The target is the immunity protein Imm1 from Microbacterium.

Target sequence: MTDEYRSRLRPLLAAESERAADVLQRMADATESRHDIVIEVFLEQDAEGPFTIMARFDGPDHFALDRRFDDERGVFDVVWGETGWEPDVPERPDAWTFDDLEEVLVELAAEWLAPLIPAEPARVRWEVASPDGGTDSIPLEPRRARS

Starting binder sequence: SPNFIMARLKVLYRRVAEEVGSPEDLRYYIADAIENIKKTKNPKDKKMLEELLEMMKARKEAVLKAMQ

Computed backbone of the complex, before any changes:
């Protein structure tokens, strides 16, 4: 059920907010005039539930910039532990397809990350996207500075 | 169990094979792919990564030839 899935996932995303905000600021500081940042949601084809939310640079020579942050640009990572997923994200509801789950995850990632987008540098455009374009991207606008 | 890291690697290596023009970056991602192929247990995923590795090697060869 959409409400149950979202309500269970939101606190797990929120728990990573401090780390996400820090790395997103440092990635933004590393951009040059022609770079933007795309936050992508990765899930496997069978869509069992685990996923990764990962930032990357877009623009010239972005692979070199990506490598500088390879250890940390996965702002939310679900790994398969011995006792289950870590963090213990909710299972995909049986009625959802891959596309349904991806759309929800893109929506939730955008909801979670929008207040975390750094105000500076203002030139950087941000969006949450699916890697293959299967779900419409969501542009993120920095919220006004709160300190 | 699904391996969500596999979706990320497939996208990454495809983009490298299609977009990267630096032999140094290609050497890096080729080495990365070799290591991740060793760690991959699922035969279908392993085969897909091996195909992407060959695409990156072909890209590297083309880039090096264009620099001559």
């Amino acid at each position: 059920m959409t409400d149950e899935y979202r309500s269970r996932l939101r606190p797990l995303l929120a728990a990573e907010s401090e780390r996400a905000a820090d790395v997103l600021q440092r990635m933004a500081d590393a951009t040059e005039s022609r770079h933007d940042i795309v936050i992508e949601v990765f899930l496997e084809q069978d869509a069992e539930g685990p996923f990764t939310i990962m930032a990357r640079f877009d623009g010239p020579d972005h692979f070199a910039l990506d490598r500088r942050f390879d250890d940390e640009r996965g702002v939310f990572d679900v790994v398969w532990g011995e006792t289950g997923w870590e963090p213990d994200v909710p299972e995909r509801p049986d009625a959802w397809t891959f596309d349904d789950l991806e759309e929800v995850l893109v929506e939730l990632a955008a909801e979670w990350l929008a207040p975390l987008i750094p105000a500076e540098p203002a030139r950087v455009r941000w969006e949450v996207a699916s890697p293959d374009g299967g779900t419409d991207s969501i542009p993120l606008e920095p919220r006004r500075a709160r300190s | 169990s699904p391996n969500f890291i596999m979706a990320r690697l497939k996208v990454l290596y495809r983009r490298v094979a299609e977009e990267v023009g630096s032999p140094e970056d290609l050497r890096y991602y080729i080495a990365d792919a070799i290591e991740n192929i060793k760690k991959t247990k699922n035969p279908k995923d392993k085969k897909m990564l091996e195909e992407l590795l060959e695409m990156m090697k072909a890209r590297k060869e083309a880039v090096l030839k264009a620099m001559q």

All structures and changes in binding described here are computational predictions, not measurements.

The first mutant carries Arg8→Tyr in the binder's first helix, and its complex with the target is predicted to be far tighter than that of the starting design. Both side chains rest against target Phe42 and Met54, but tyrosine adds a hydrogen bond to target Arg73, and binder Ile5 gains contacts with target Phe42, Leu43 and Thr52. An uncharged ring with a polar tip plausibly suits a hydrophobic patch bordered by arginine. This mutant becomes the reference, the design on which further substitutions are made and against which they are judged.

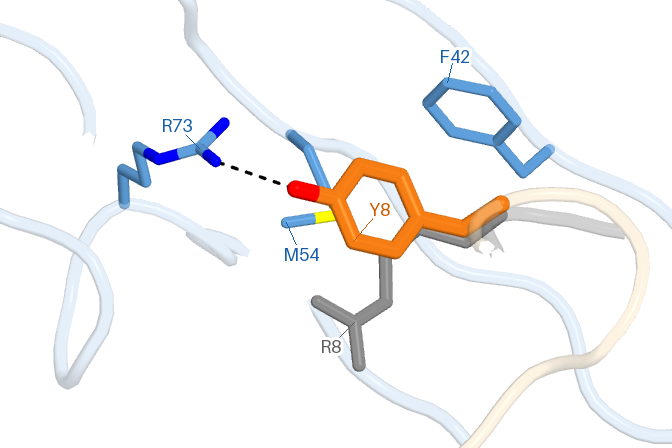
Arg8→Tyr, with the old side chain in gray, the new one in orange, and target Phe42, Met54 and Arg73 in blue. Each close-up shows one of several predicted models, with close polar atoms joined by dashes; some don't hold up in repeat predictions, and the text doesn't count them.

For binding to the target, Tyr29→Leu in the binder's second helix is predicted to be detrimental. Tyrosine lies against target Phe63 and Arg67, whereas leucine only grazes Phe63. The shorter, branched side chain apparently cannot span the two as the flat ring does, and Tyr29 is retained.

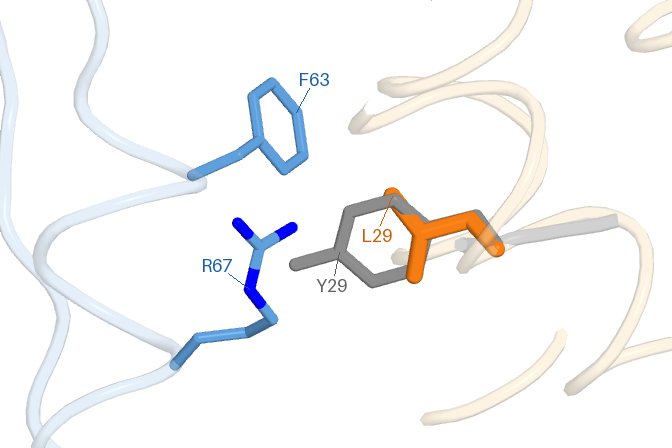
Tyr29→Leu beside target Phe63 and Arg67.

With Arg15→Ile introduced into the first helix, the binder's predicted affinity falls sharply. Arginine forms a salt bridge with target Glu40, contacts target Phe63 and hydrogen-bonds to the backbone of target Pro131, which seems to outweigh its proximity to the target's positively charged Arg56. Isoleucine can supply neither polar interaction, although the mutant cannot be placed reliably on the target, so its contacts are unknown.

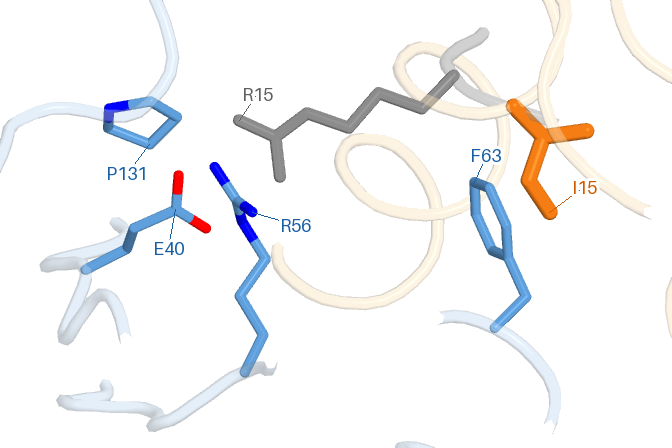
Arg15→Ile laid onto the reference pose, with target Glu40, Arg56, Phe63 and Pro131.

The Ala7→Leu mutant, also altered in the first helix, is modelled as binding less tightly than the reference. Alanine only brushes target Phe42, Leu43 and Glu44. Leucine makes fuller contact with Phe42, but the backbone hydrogen bond from binder Met6 to target Glu44 disappears, suggesting that extra bulk disturbs the close approach of this segment.

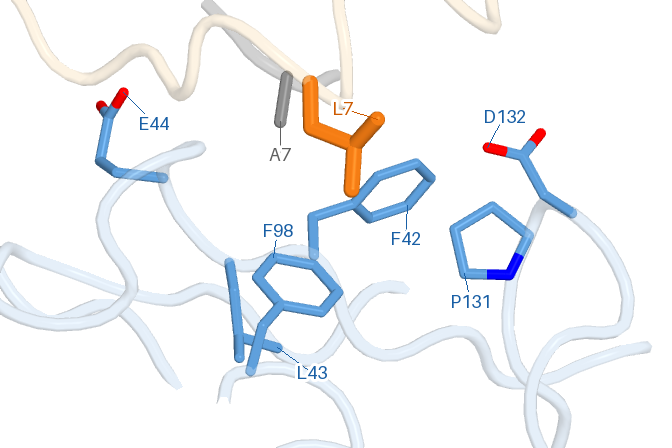
Ala7→Leu among target residues including Phe42, Leu43 and Glu44.

As far as predicted binding goes, Asp25→His in the second helix is unfavorable. Aspartate forms a salt bridge with target Arg67, while histidine makes only glancing contact with target Asp61, Ala64 and Arg67. Binder Asn3 also loses its contact with target Val79, but the missing charge pair is the more direct explanation.

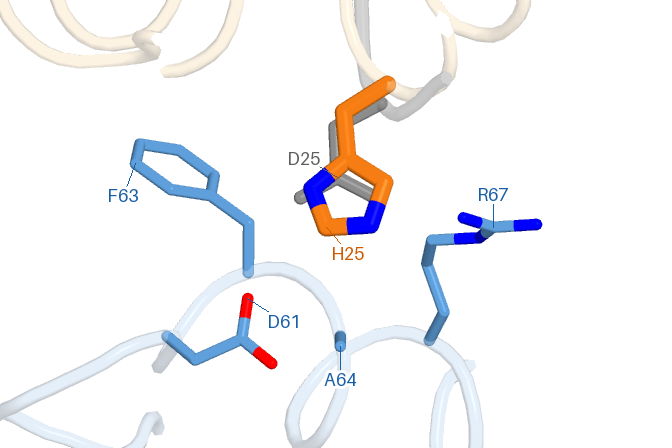
Asp25→His near target Asp61, Ala64 and Arg67.

When Arg15→Glu is introduced, the computed affinity drops steeply. Glutamate still touches target Phe63 but forms neither the salt bridge to target Glu40 nor the hydrogen bond to target Pro131, and its negative charge may be repelled by Glu40. Elsewhere, binder Glu19 loses contact with Phe63, and a new hydrogen bond between binder Tyr28 and target Asp70 evidently does not compensate.

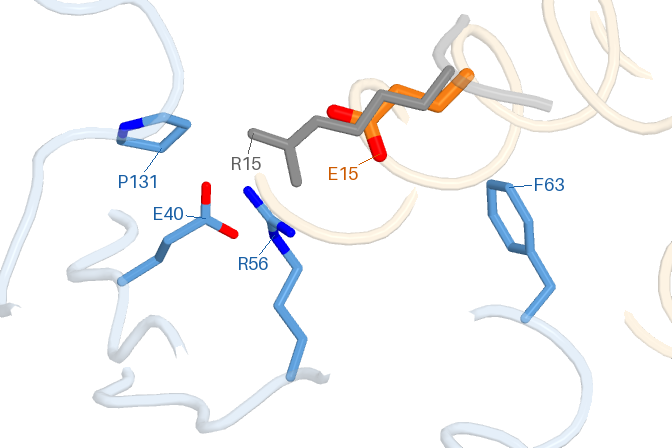
Arg15→Glu with target Glu40, Arg56, Phe63 and Pro131.

The complex with the Ala7→Ile mutant is predicted to be weaker than that with the reference. Isoleucine presses on target Phe42 and Glu44, which alanine scarcely reaches, and the binder shifts its position. Binder Ile5 leaves target Phe42 and Leu43, while binder Ser1 replaces Asn3 against target Val79. As with leucine, a larger side chain seems to gain local contact at its neighbors' expense.

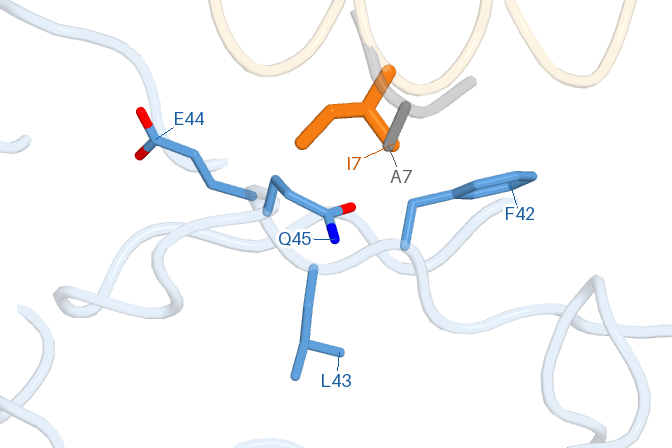
Ala7→Ile beside target Phe42, Leu43, Glu44 and Gln45.

In terms of modelled binding, Tyr8→Trp is detrimental. Tryptophan preserves the packing against target Phe42 and Met54 but lacks the hydrogen bond to target Arg73. Since arginine, tyrosine and tryptophan all reach the same hydrophobic pair, the advantage of tyrosine probably lies in its hydroxyl, which can accept a hydrogen bond.

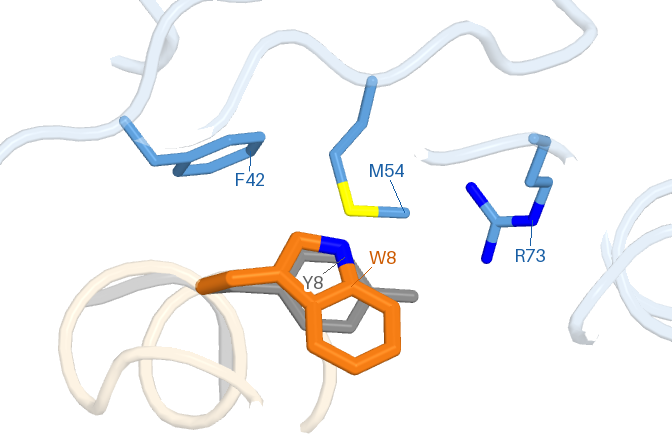
Tyr8→Trp with target Phe42, Met54 and Arg73.

With Arg15→Leu in place, the predicted affinity falls far below that of the reference. No reliable bound arrangement emerges, so the contacts of leucine cannot be described. The result resembles that for isoleucine and suggests that a hydrophobic side chain cannot replace the polar links to target Glu40 and Pro131.

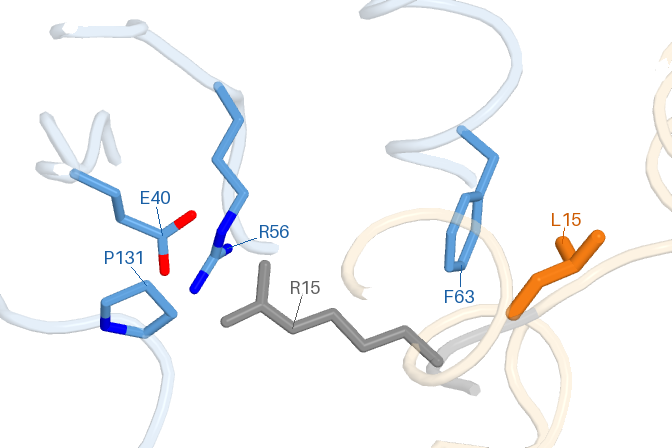
Arg15→Leu laid onto the reference pose, with target Glu40, Arg56, Phe63 and Pro131.

The Ala7→Ser mutant is expected to bind about as tightly as the reference. In place of the light contacts of alanine, serine hydrogen-bonds to the backbone of target Leu43. However, binder Ile5 loses target Thr52, and binder Asp25 comes near the like-charged target Asp61, so gains and losses may cancel. A small residue appears to be tolerated here, and the reference keeps Ala7.

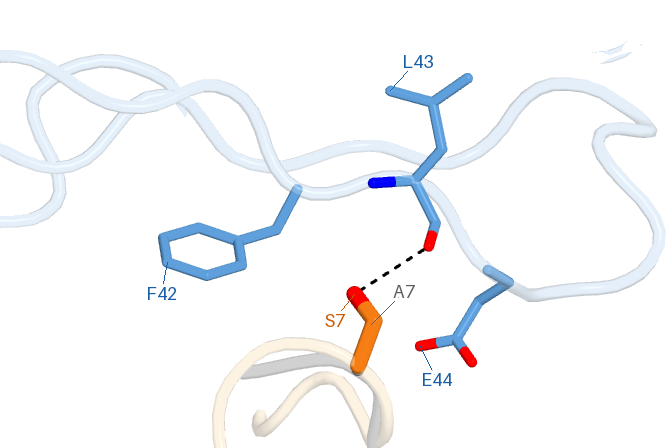
Ala7→Ser beside target Phe42, Leu43 and Glu44.

For target binding, Asp25→Tyr is computed to be harmful. The ring lies against target Ala64 and Arg67, but the salt bridge to Arg67 is gone. Binder Ala7 gains contacts with target Glu44 as binder Ile5 loses its own, and binder Leu12 parts from target Phe63. Together with the histidine mutant, this suggests that charge matters more than added surface at position 25.

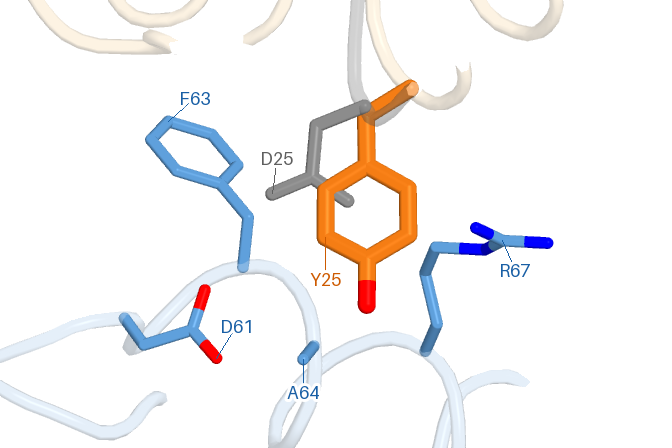
Asp25→Tyr near target Asp61, Ala64 and Arg67.

On introduction of Leu12→Phe into the first helix, the modelled affinity declines. Either side chain contacts target Phe63, so the ring brings no new partner. Meanwhile binder Tyr29 loses target Arg67 and binder Asp25 approaches the negatively charged target Asp61, hinting that the larger residue unsettles the second helix.

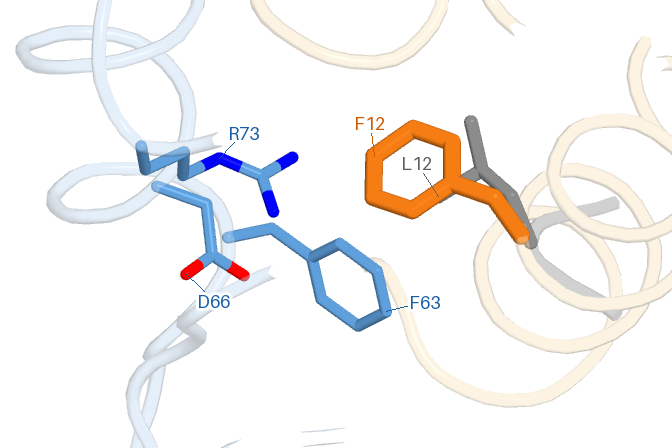
Leu12→Phe with target Phe63, Asp66 and Arg73.

The mutant bearing Val16→Trp, one helical turn further along, forms a looser predicted complex than the reference. Tryptophan touches target Phe63 as valine does, but binder Leu12 and Tyr29 both lose that ring, probably through crowding. Binder Asn3 also leaves target Val79, and a new backbone hydrogen bond from binder Ala7 to target Glu44 does not appear to offset these losses.

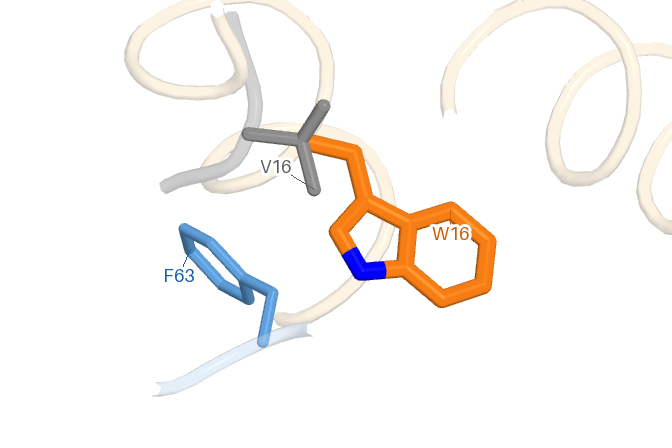
Val16→Trp beside target Phe63.

As far as binding the target goes, Asn3→Lys in the binder's N-terminal loop is predicted to be neutral. The residue exchanges a contact with target Val79 for one with target Asp70, without forming a salt bridge, and binder Ala7 gains a backbone hydrogen bond to target Glu44. One peripheral contact seems as good as the other, and Asn3 stays.

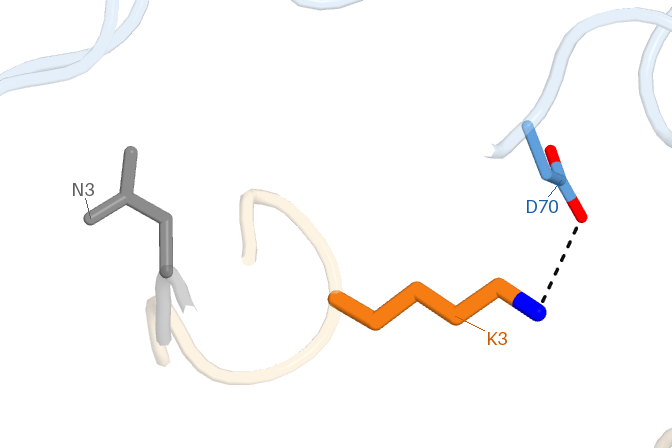
Asn3→Lys near target Asp70, with the reference binder laid onto the mutant's pose.

With Val11→Phe introduced into the first helix, the expected affinity falls markedly. Valine sits against target Phe42 and Pro131, and phenylalanine keeps both while extending to target Glu40. Binder Arg15 loses its salt bridge to Glu40 and gains a hydrogen bond to target His62, and the binder's N-terminal loop loses contacts with target Val79 and Thr52. Displacement of the arginine by the ring is the likeliest cause.

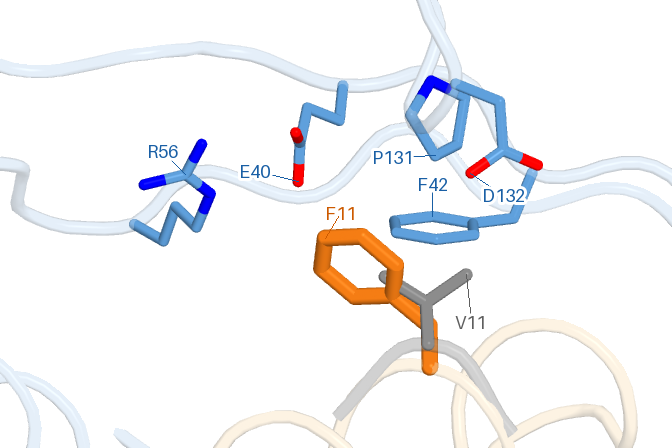
Val11→Phe among target residues including Glu40, Phe42 and Pro131.

The Val20→Ser mutant, altered in the loop between the binder's helices, is predicted to bind more tightly than the reference. Both residues contact target Phe63, and the only new contact is between binder Arg15 and target Arg56. A small polar residue may suit the turn better, but the contacts do not clearly explain the gain. This mutant, carrying Tyr8 and Ser20, becomes the reference.

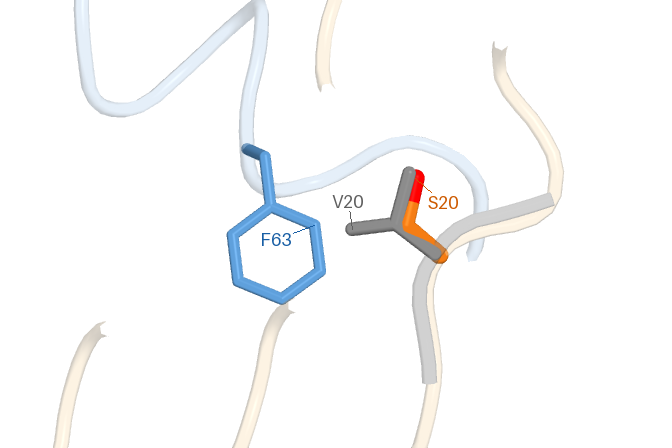
Val20→Ser beside target Phe63.

For predicted binding, Ile5→Pro in the N-terminal loop is beneficial. Isoleucine touches target Phe42, Leu43, Glu44, Phe51 and Thr52, of which proline keeps only Thr52. However, binder Pro2 and Phe4 now reach target Asp70, and binder Ala7 settles against target Glu44. Proline restricts the backbone and may hold the loop in a shape that serves its neighbors. Pro5 joins Tyr8 and Ser20 in the reference.

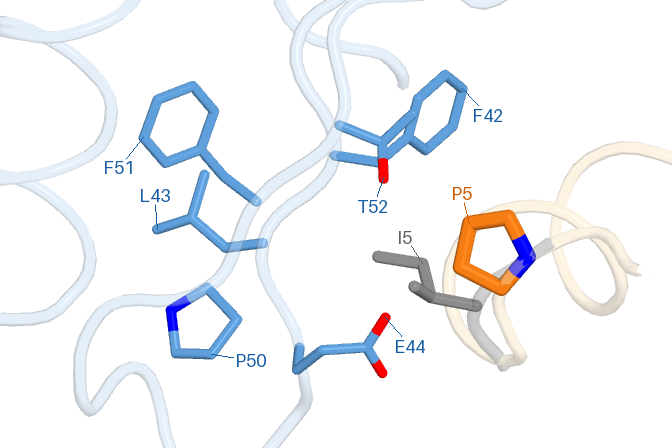
Ile5→Pro among target residues including Phe42, Leu43, Glu44 and Thr52.

With Arg15→Leu introduced into this updated reference, the computed affinity falls. Leucine retains contact with target Phe63 but gives up the salt bridge to target Glu40 and the hydrogen bond to target Pro131. The penalty is smaller than before, perhaps because the binder with both Ser20 and Pro5 is more securely positioned, but Arg15 is again retained.

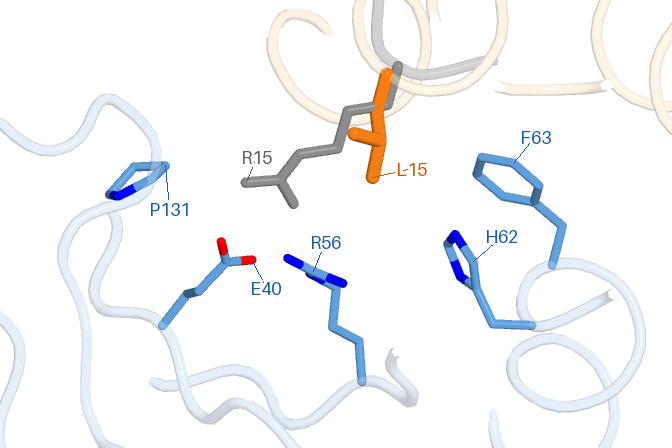
Arg15→Leu with target Glu40, Arg56, His62, Phe63 and Pro131.

The best design of the series combines Ile5→Pro, Arg8→Tyr and Val20→Ser. It is predicted to bind far more tightly than the starting design, and its interface is modelled with confidence.

Final binder sequence: SPNFPMAYLKVLYRRVAEESGSPEDLRYYIADAIENIKKTKNPKDKKMLEELLEMMKARKEAVLKAMQ

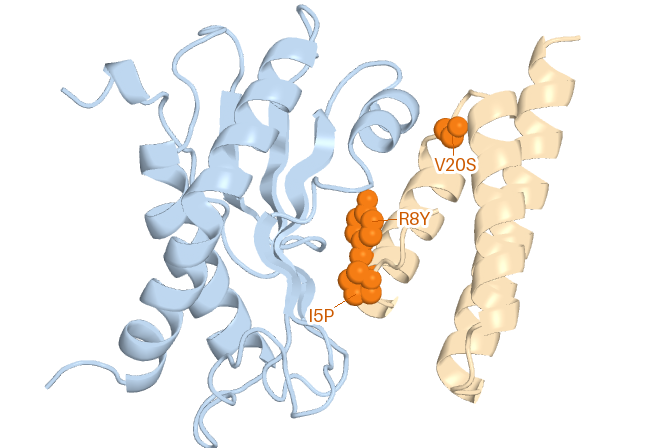
The final complex, with the target in pale blue, the binder in pale orange and the side chains that differ from the start as orange spheres.

Against Imm1, the predictions favor a binder that combines hydrophobic packing with well-placed polar groups. The largest effects lie on its first helix. Position 8 is best served by tyrosine, which covers target Phe42 and Met54 while hydrogen-bonding to target Arg73, and position 15 by arginine, which links target Glu40 and the backbone of target Pro131. Moderately sized aliphatic residues complete this face, with binder Val11 against target Phe42 and Pro131, and binder Leu12 and Val16 around target Phe63. On the second helix, binder Asp25 offers a negative charge to target Arg67, and binder Tyr29 a ring that spans Arg67 and Phe63. In the binder's loops, proline is preferred at position 5 and serine at position 20, possibly for reasons of backbone shape.

The predictions disfavor removing the binder's charges at positions 15 and 25, replacing a small alanine or serine at position 7 with a bulky residue, and placing aromatic rings at positions 11, 12 or 16. On this surface, an enlarged side chain repeatedly appears to cost its neighbors more than it gains for itself.